# Reshaping a nanobody against a HicB-like antitoxin

An aspartate stands out on one helix of this binding site, carrying a negative charge among methionine, leucine and tryptophan side chains. It belongs to our target, a HicB-like antitoxin domain-containing protein from Lactobacillales.

Target sequence: MVIYYAVFNFAEDGINVVFPDLDNAATFGENMHEALYMAKDLLAGWLINAEDEKEAFPVPSDHLSIPVAPEDLLIPIEIDLAFYRKKFNSKPIKKTLTIPSYLNDLGNEAKINFSATLTEALKEKLEV

Starting nanobody (VHH): QVQLQESGGGLVQAGGSLRLSCAASGSISSFHSMTWYRQAPGKQREWVATMAPGDRTGYASSVEGRFTLSRDNAKNTVYLQMNSLKPEDTAVYYCNLYRGGRFYWGQGTQVTVSS

Predicted structure:
Amino acid sequence: MVIYYAVFNFAEDGINVVFPDLDNAATFGENMHEALYMAKDLLAGWLINAEDEKEAFPVPSDHLSIPVAPEDLLIPIEIDLAFYRKKFNSKPIKKTLTIPSYLNDLGNEAKINFSATLTEALKEKLEV
Amino acid sequence: QVQLQESGGGLVQAGGSLRLSCAASGSISSFHSMTWYRQAPGKQREWVATMAPGDRTGYASSVEGRFTLSRDNAKNTVYLQMNSLKPEDTAVYYCNLYRGGRFYWGQGTQVTVSS
């Protein structure tokens, strides 16, 4: 587990996320939930990229050494790097499942992508 | 193995406009974010603007209201429209694409704003 602070800047259309210790790498979310998700993803990507290029990780600053504007929040972002390596290297697999026939019929009529729907539902339930 | 090429920089008077382009050698529809940074000589790199999935955009406070991101997926290109330029906007502007664990950088394009 690693922790880096991000600066969350609230704008009219969402939240800007900047990591001072990652050479001001930045991302954006439309609300707090998405901003936290995108922050974890960006942090993981930065550190994995550094590791793959055999570069040292940036030294994390403590909260007292990062200047923030009065309207901004300083948020600690904690990630499991091993989990993100698995997530980023994940390939699709086939899984055989059973669903009620009425949902299969309605889904086919509405031209639903069953795989995409299942994937999104799993991400939501697992909060990943 | 995605290659990025910035263009559209140059010399402009204060109050003027420029449009920067970041052309990618591959599809940009699957990237997690597309970001512009800038760096003036002797200064730390500064975040300018980011486009997130669904074309959602965020801007640094120093450029909000003046700069606008857009993209053209058919041309694999992201644009930064820069209006009401100020001398403090003078920098080399870098395009960055991020896709789960991988970062791709361009070589940069110089923007110089004279007073």

Every structure here is computed rather than measured, as is every verdict on whether binding strengthens, weakens or holds. Residues are numbered sequentially along each chain, without an antibody numbering scheme. Substitutions are always in the binder, and each variant is built on the best design so far and compared with it.

## H32R/Y98T

With H32R/Y98T introduced, predicted affinity falls. In CDR1, R32 replaces a hydrogen bond to the target's helical aspartate, D41, with a salt bridge. In CDR3, Y98 hydrogen-bonds to the side chain and backbone of D41 and rests against target D41, L42 and G45, whereas the short T98 makes no lasting contact. The new charge pair apparently cannot repay that loss.

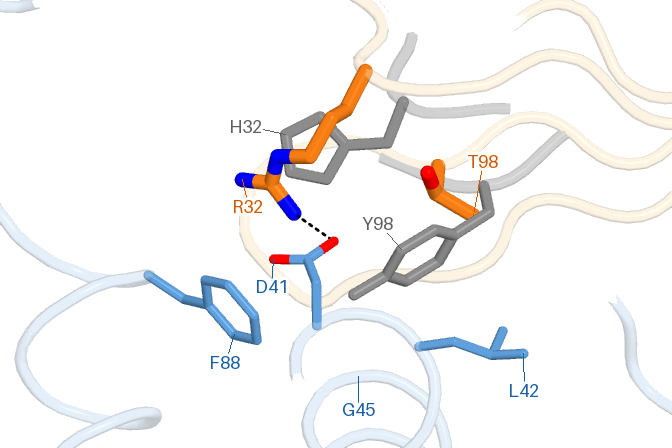
H32R/Y98T near target D41, L42, G45 and F88, with old side chains gray, new ones orange and target residues blue. Dashes in these pictures mark polar contacts in a single prediction; the discussion ignores those that don't recur across predictions.

## P53E/G58P/Y59I

For P53E/G58P/Y59I, the model expects binding to fall sharply. These CDR2 positions start with modest roles: P53 grazes target M38, G58 grazes target N16 and F28, and the Y59 backbone hydrogen-bonds to N16. The variant cannot be placed reliably, so its contacts are unknown. Proline may forbid a backbone shape that glycine allows.

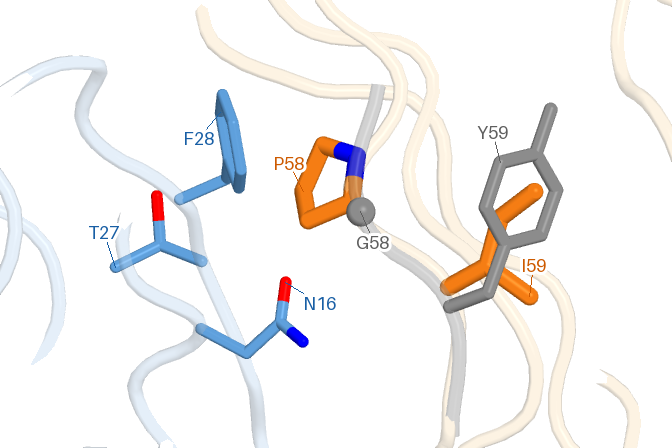
G58P/Y59I laid onto the earlier pose, beside target N16, T27 and F28.

## R56V/T57R

With R56V/T57R, the binder is predicted to grip far less well. R56 in CDR2 lies against target F28 and forms salt bridges with target E30 and E34, while T57 only brushes target D13 and F28. No dependable binding arrangement emerges. Valine cannot pair with glutamate, and an arginine one position along seems unable to stand in.

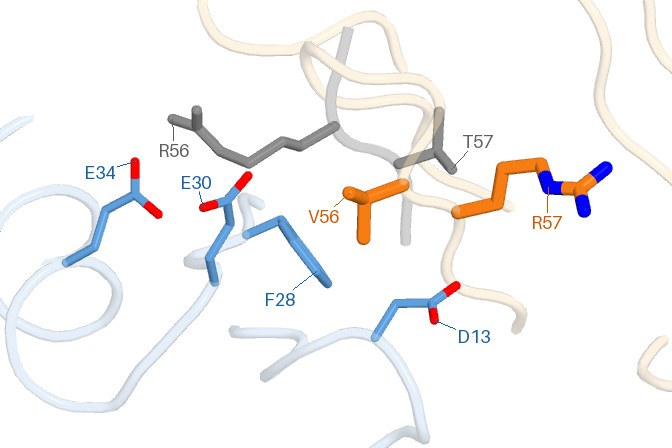
R56V/T57R with target D13, F28, E30 and E34.

## A52Y/Y98H

The A52Y/Y98H variant may well bind less tightly, according to the model. In CDR2, position 52 leaves target F28 for N16, V18 and A26. H98 still hydrogen-bonds to target D41 but no longer covers G45. The binder shifts, perhaps to accommodate the larger Y52, and hydrogen bonds from its H32 to target D41 and its Y37 to target A26 disappear.

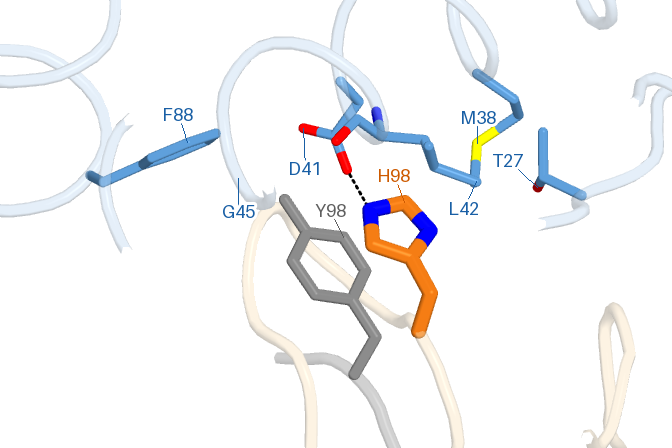
Y98H among target residues including M38, D41, L42 and G45.

## G100M/F103W

G100M/F103W is computed as likely looser than the best design so far. In CDR3, W103 keeps the phenylalanine's contacts with target L42, G45, W46 and N49 and adds a hydrogen bond to the G45 backbone. Position 100 trades a glancing contact with target F88 for one with D41. However, the binder moves, breaking hydrogen bonds from its H32 to target D41 and its R45 to target N24, which may outweigh the gain.

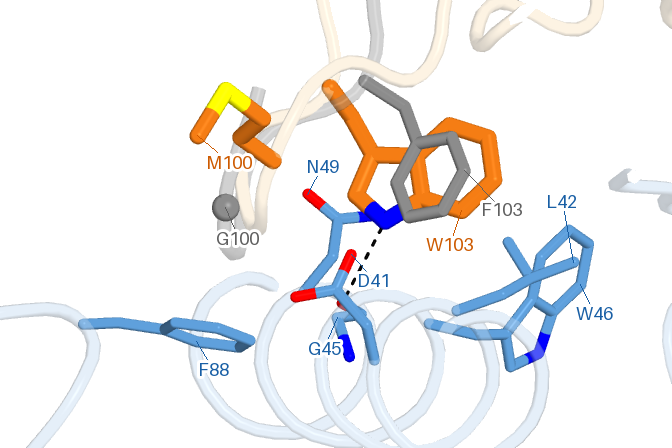
G100M/F103W with target D41, L42, G45, W46, N49 and F88.

## Y59F/Y98R/G100L

Once Y59F/Y98R/G100L is introduced, modelled affinity drops. R98 forms a salt bridge with target D41 but gives up the tyrosine's bond to that residue's backbone and its packing against G45. F59 loses the hydrogen bond to target N16, and L100 still only skims target F88. Binder T50 and A52 also lose their packing, so several losses may add up.

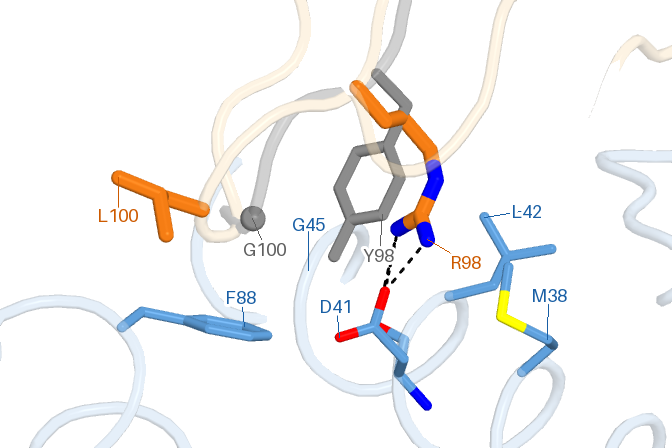
Y98R/G100L with target M38, D41, L42, G45 and F88.

## P53I/T57I/Y59K

For P53I/T57I/Y59K, the model expects binding to hold. K59 preserves the hydrogen bond to target N16, which uses the binder's backbone and so need not depend on tyrosine. I57 stays at the margin, and I53 loses a faint contact with target M38. Binder T50 and A52 lose their packing at no evident net cost. The starting design remains the best so far.

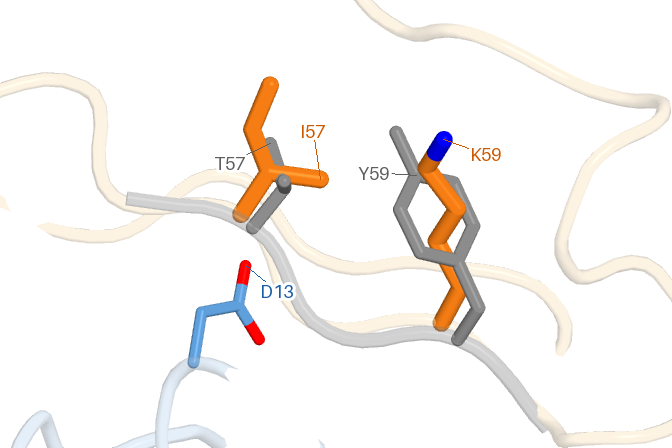
T57I/Y59K with target D13.

## G100R/R102K/F103K

With G100R/R102K/F103K, the predicted grip is much weaker. G100 and R102 originally skirt target F88 and N49, while F103 sits against the helix at L42, G45 and W46. The variant finds no convincing placement. Offering charged lysine to that largely nonpolar patch is a plausible cause, though the three substitutions cannot be separated.

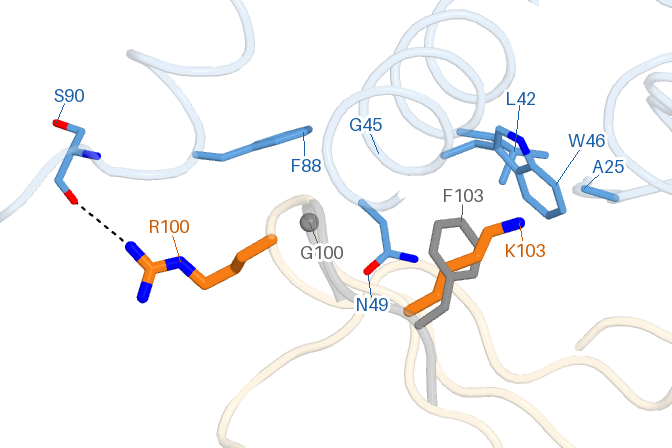
G100R/F103K with target residues including L42, G45, W46 and F88.

## H32N/S33A

By the model's estimate, H32N/S33A may well bind far more tightly, and it becomes the best design so far. In CDR1, N32 keeps the histidine's hydrogen bond to target D41. S33 has no stable contact, whereas A33 lightly touches target A26 and T27. Removing a hydroxyl may make this spot easier to bury, but such small contact changes do not explain so large a gain.

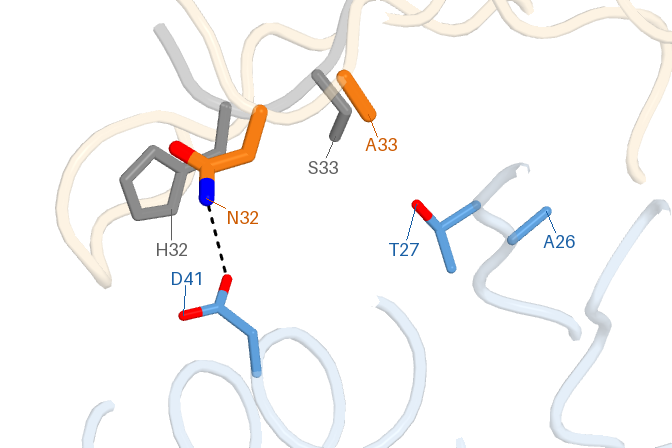
H32N/S33A with target A26, T27 and D41.

## A33Y/G58D

With A33Y/G58D introduced, computed affinity falls steeply. Both original residues are tiny and lie just against the target's strands, A33 by A26 and T27, and G58 by N16 and F28. No reliable complex is obtained. There may be too little room for a ring at the first position or a carboxylate at the second.

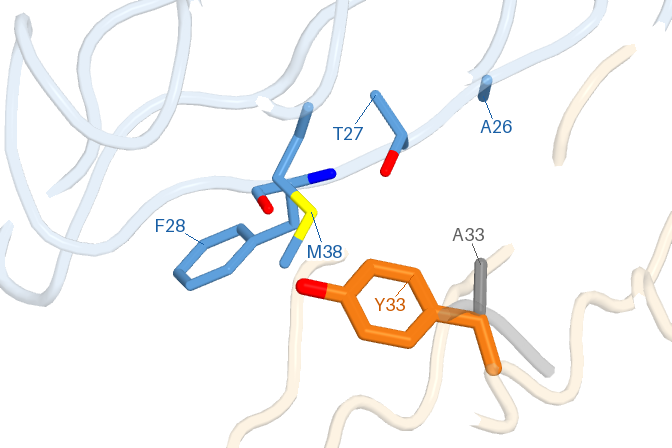
A33Y laid onto the earlier pose, beside target A26, T27, F28 and M38.

## G54S/T57A

For G54S/T57A, the model expects binding to rise, and both substitutions are carried forward. G54 in CDR2 has no consistent partner, but S54 hydrogen-bonds to target E30. A57 brushes target D13 and F28 much as threonine does. The new bond plausibly helps, even though binder N32 loses its bond to target D41 and binder P53 its packing against M38.

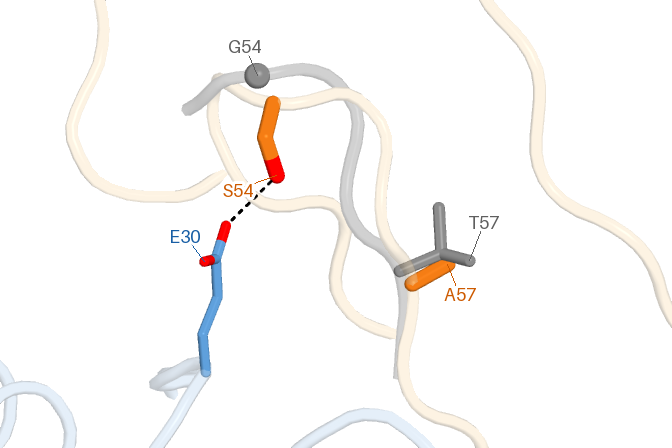
G54S/T57A with target E30.

## G101I/F103L

With G101I/F103L, the modelled hold on the target is far weaker. In CDR3, I101 packs against target I48 and F88, where glycine only grazes the surface. L103 contacts target W46 and N49 but abandons L42 and G45. Losing the aromatic ring there may matter more than all the gains, which include binder N32 bonding to target D41 again.

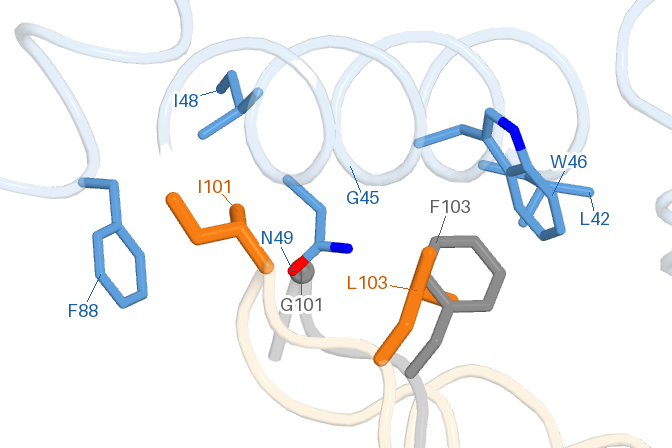
G101I/F103L with target L42, G45, W46, I48, N49 and F88.

## R56E/Y98R

The R56E/Y98R variant may well bind much less tightly, the prediction suggests. E56 turns a salt bridge with target E30 into a close meeting of negative charges, which probably repel. R98 pairs with target D41 but again sacrifices the tyrosine's bond to the target backbone and its contact with G45. Either substitution could be costly.

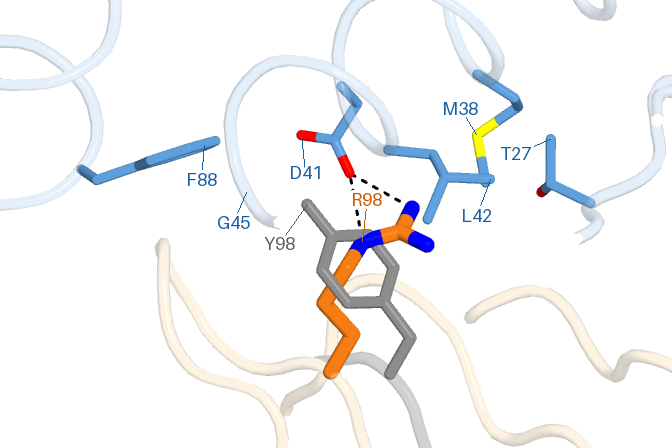
Y98R with target residues including T27, D41, L42 and G45.

## G58S/F103Y

G58S/F103Y comes out of the calculation as likely far looser. G58 lies close to target N16 and F28, and F103 against target L42, G45 and W46, but the variant has no trustworthy structure for comparison. Both substitutions look mild, yet each adds a hydroxyl that may lack space or a partner.

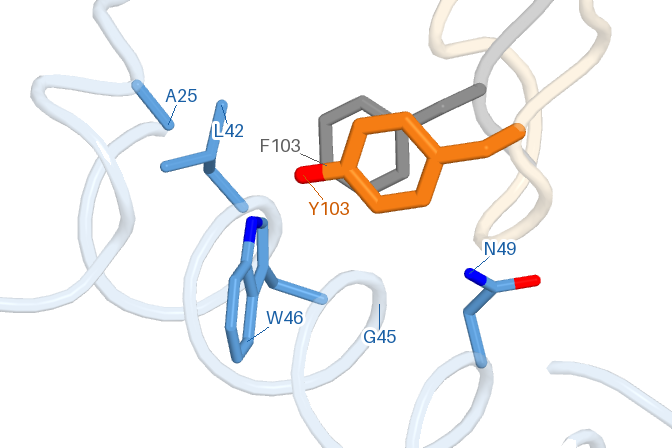
F103Y with target A25, L42, G45, W46 and N49.

## M34L/A52G/R56K

With M34L/A52G/R56K introduced, predicted affinity rises, and all three substitutions are kept. K56 retains the arginine's salt bridge with target E30 and packing against F28, and also reaches target D13. G52 touches F28 less than alanine does, but binder T50 now packs there, and binder N32 and P53 settle against target M38. This suggests a closer overall fit. Position 34 in CDR1 has no persistent contact before or after.

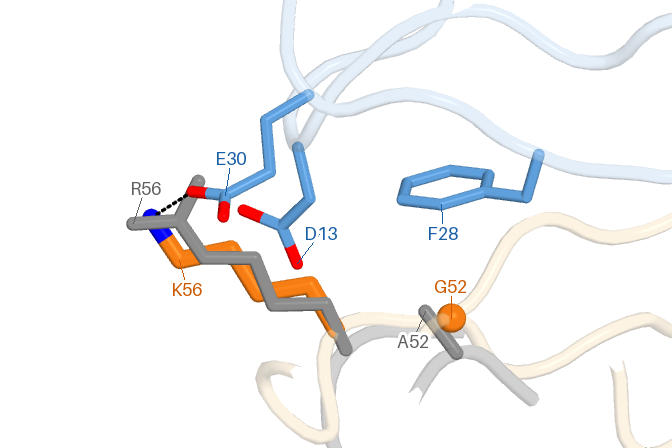
A52G/R56K with target D13, F28 and E30.

## A57G/G58P

For A57G/G58P, the model expects a large drop in binding. The two positions lose their light contacts with target D13, N16 and F28. The binder shifts, and its framework Y37 loses both packing against target A25 and a hydrogen bond to the A26 backbone. An altered CDR2 backbone may thus disturb contacts well beyond the substituted residues.

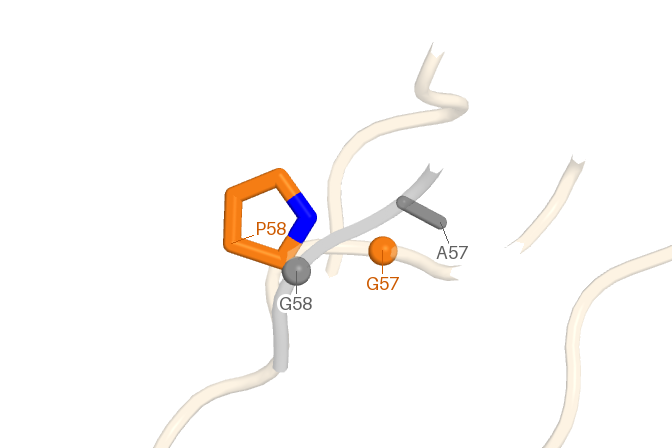
A57G/G58P with the old binder laid onto the new pose and no target residue near enough to draw.

## G52L/G58Y

With G52L/G58Y, the binder is expected to grip far more weakly. Both glycines sit just beside target F28, with G58 also near target N16. The variant's position on the target is uncertain, but two bulky side chains could well keep CDR2 from approaching the strands.

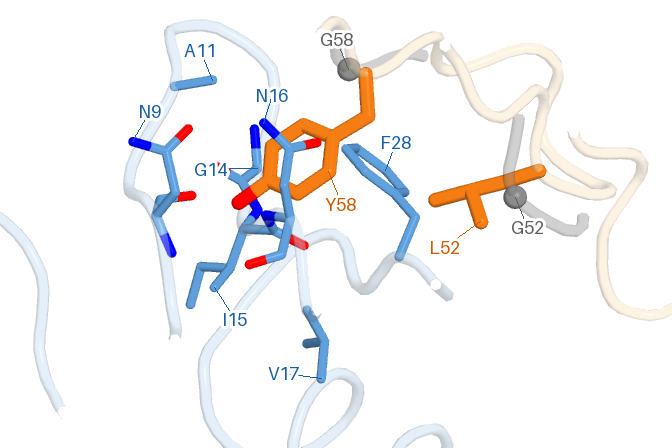
G52L/G58Y laid onto the earlier pose, with target residues including I15, N16, V17 and F28.

## H32N/S33A/M34L/A52G/G54S/R56K/T57A

The best design overall combines H32N/S33A, G54S/T57A and M34L/A52G/R56K. It is predicted to bind far better than the starting nanobody, with a confidently modelled interface.

Final sequence: QVQLQESGGGLVQAGGSLRLSCAASGSISSFNALTWYRQAPGKQREWVATMGPSDKAGYASSVEGRFTLSRDNAKNTVYLQMNSLKPEDTAVYYCNLYRGGRFYWGQGTQVTVSS

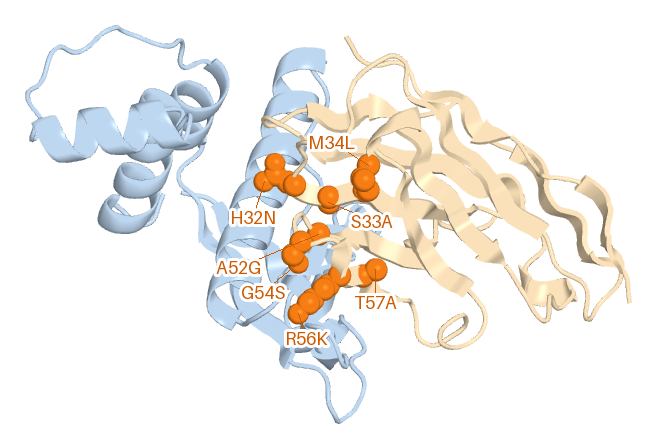
The final complex, with the target pale blue, the binder pale orange and side chains that differ from the start as orange spheres.

## What this target wants from a binder

On the target's helix, the predictions favor two aromatic binder residues: Y98, which combines packing with hydrogen bonds to D41, and F103, which covers L42, G45 and W46. Every variant replacing either fares worse, though always alongside other substitutions. Binder framework residues Y37, R45 and W47, never varied, engage the target's strands and loop residue D23.

Near target E30, the predictions favor a positive side chain at binder position 56 and a small hydrogen-bond donor at 54. Compact residues appear to suit the binder's close approach elsewhere, notably N32, A33, G52 and G58, although no variant isolates their contributions.

They argue against a negative charge at binder position 56, bulk at 33 or 52, and replacing G58. They also give no support to trading Y98 for a salt bridge with target D41.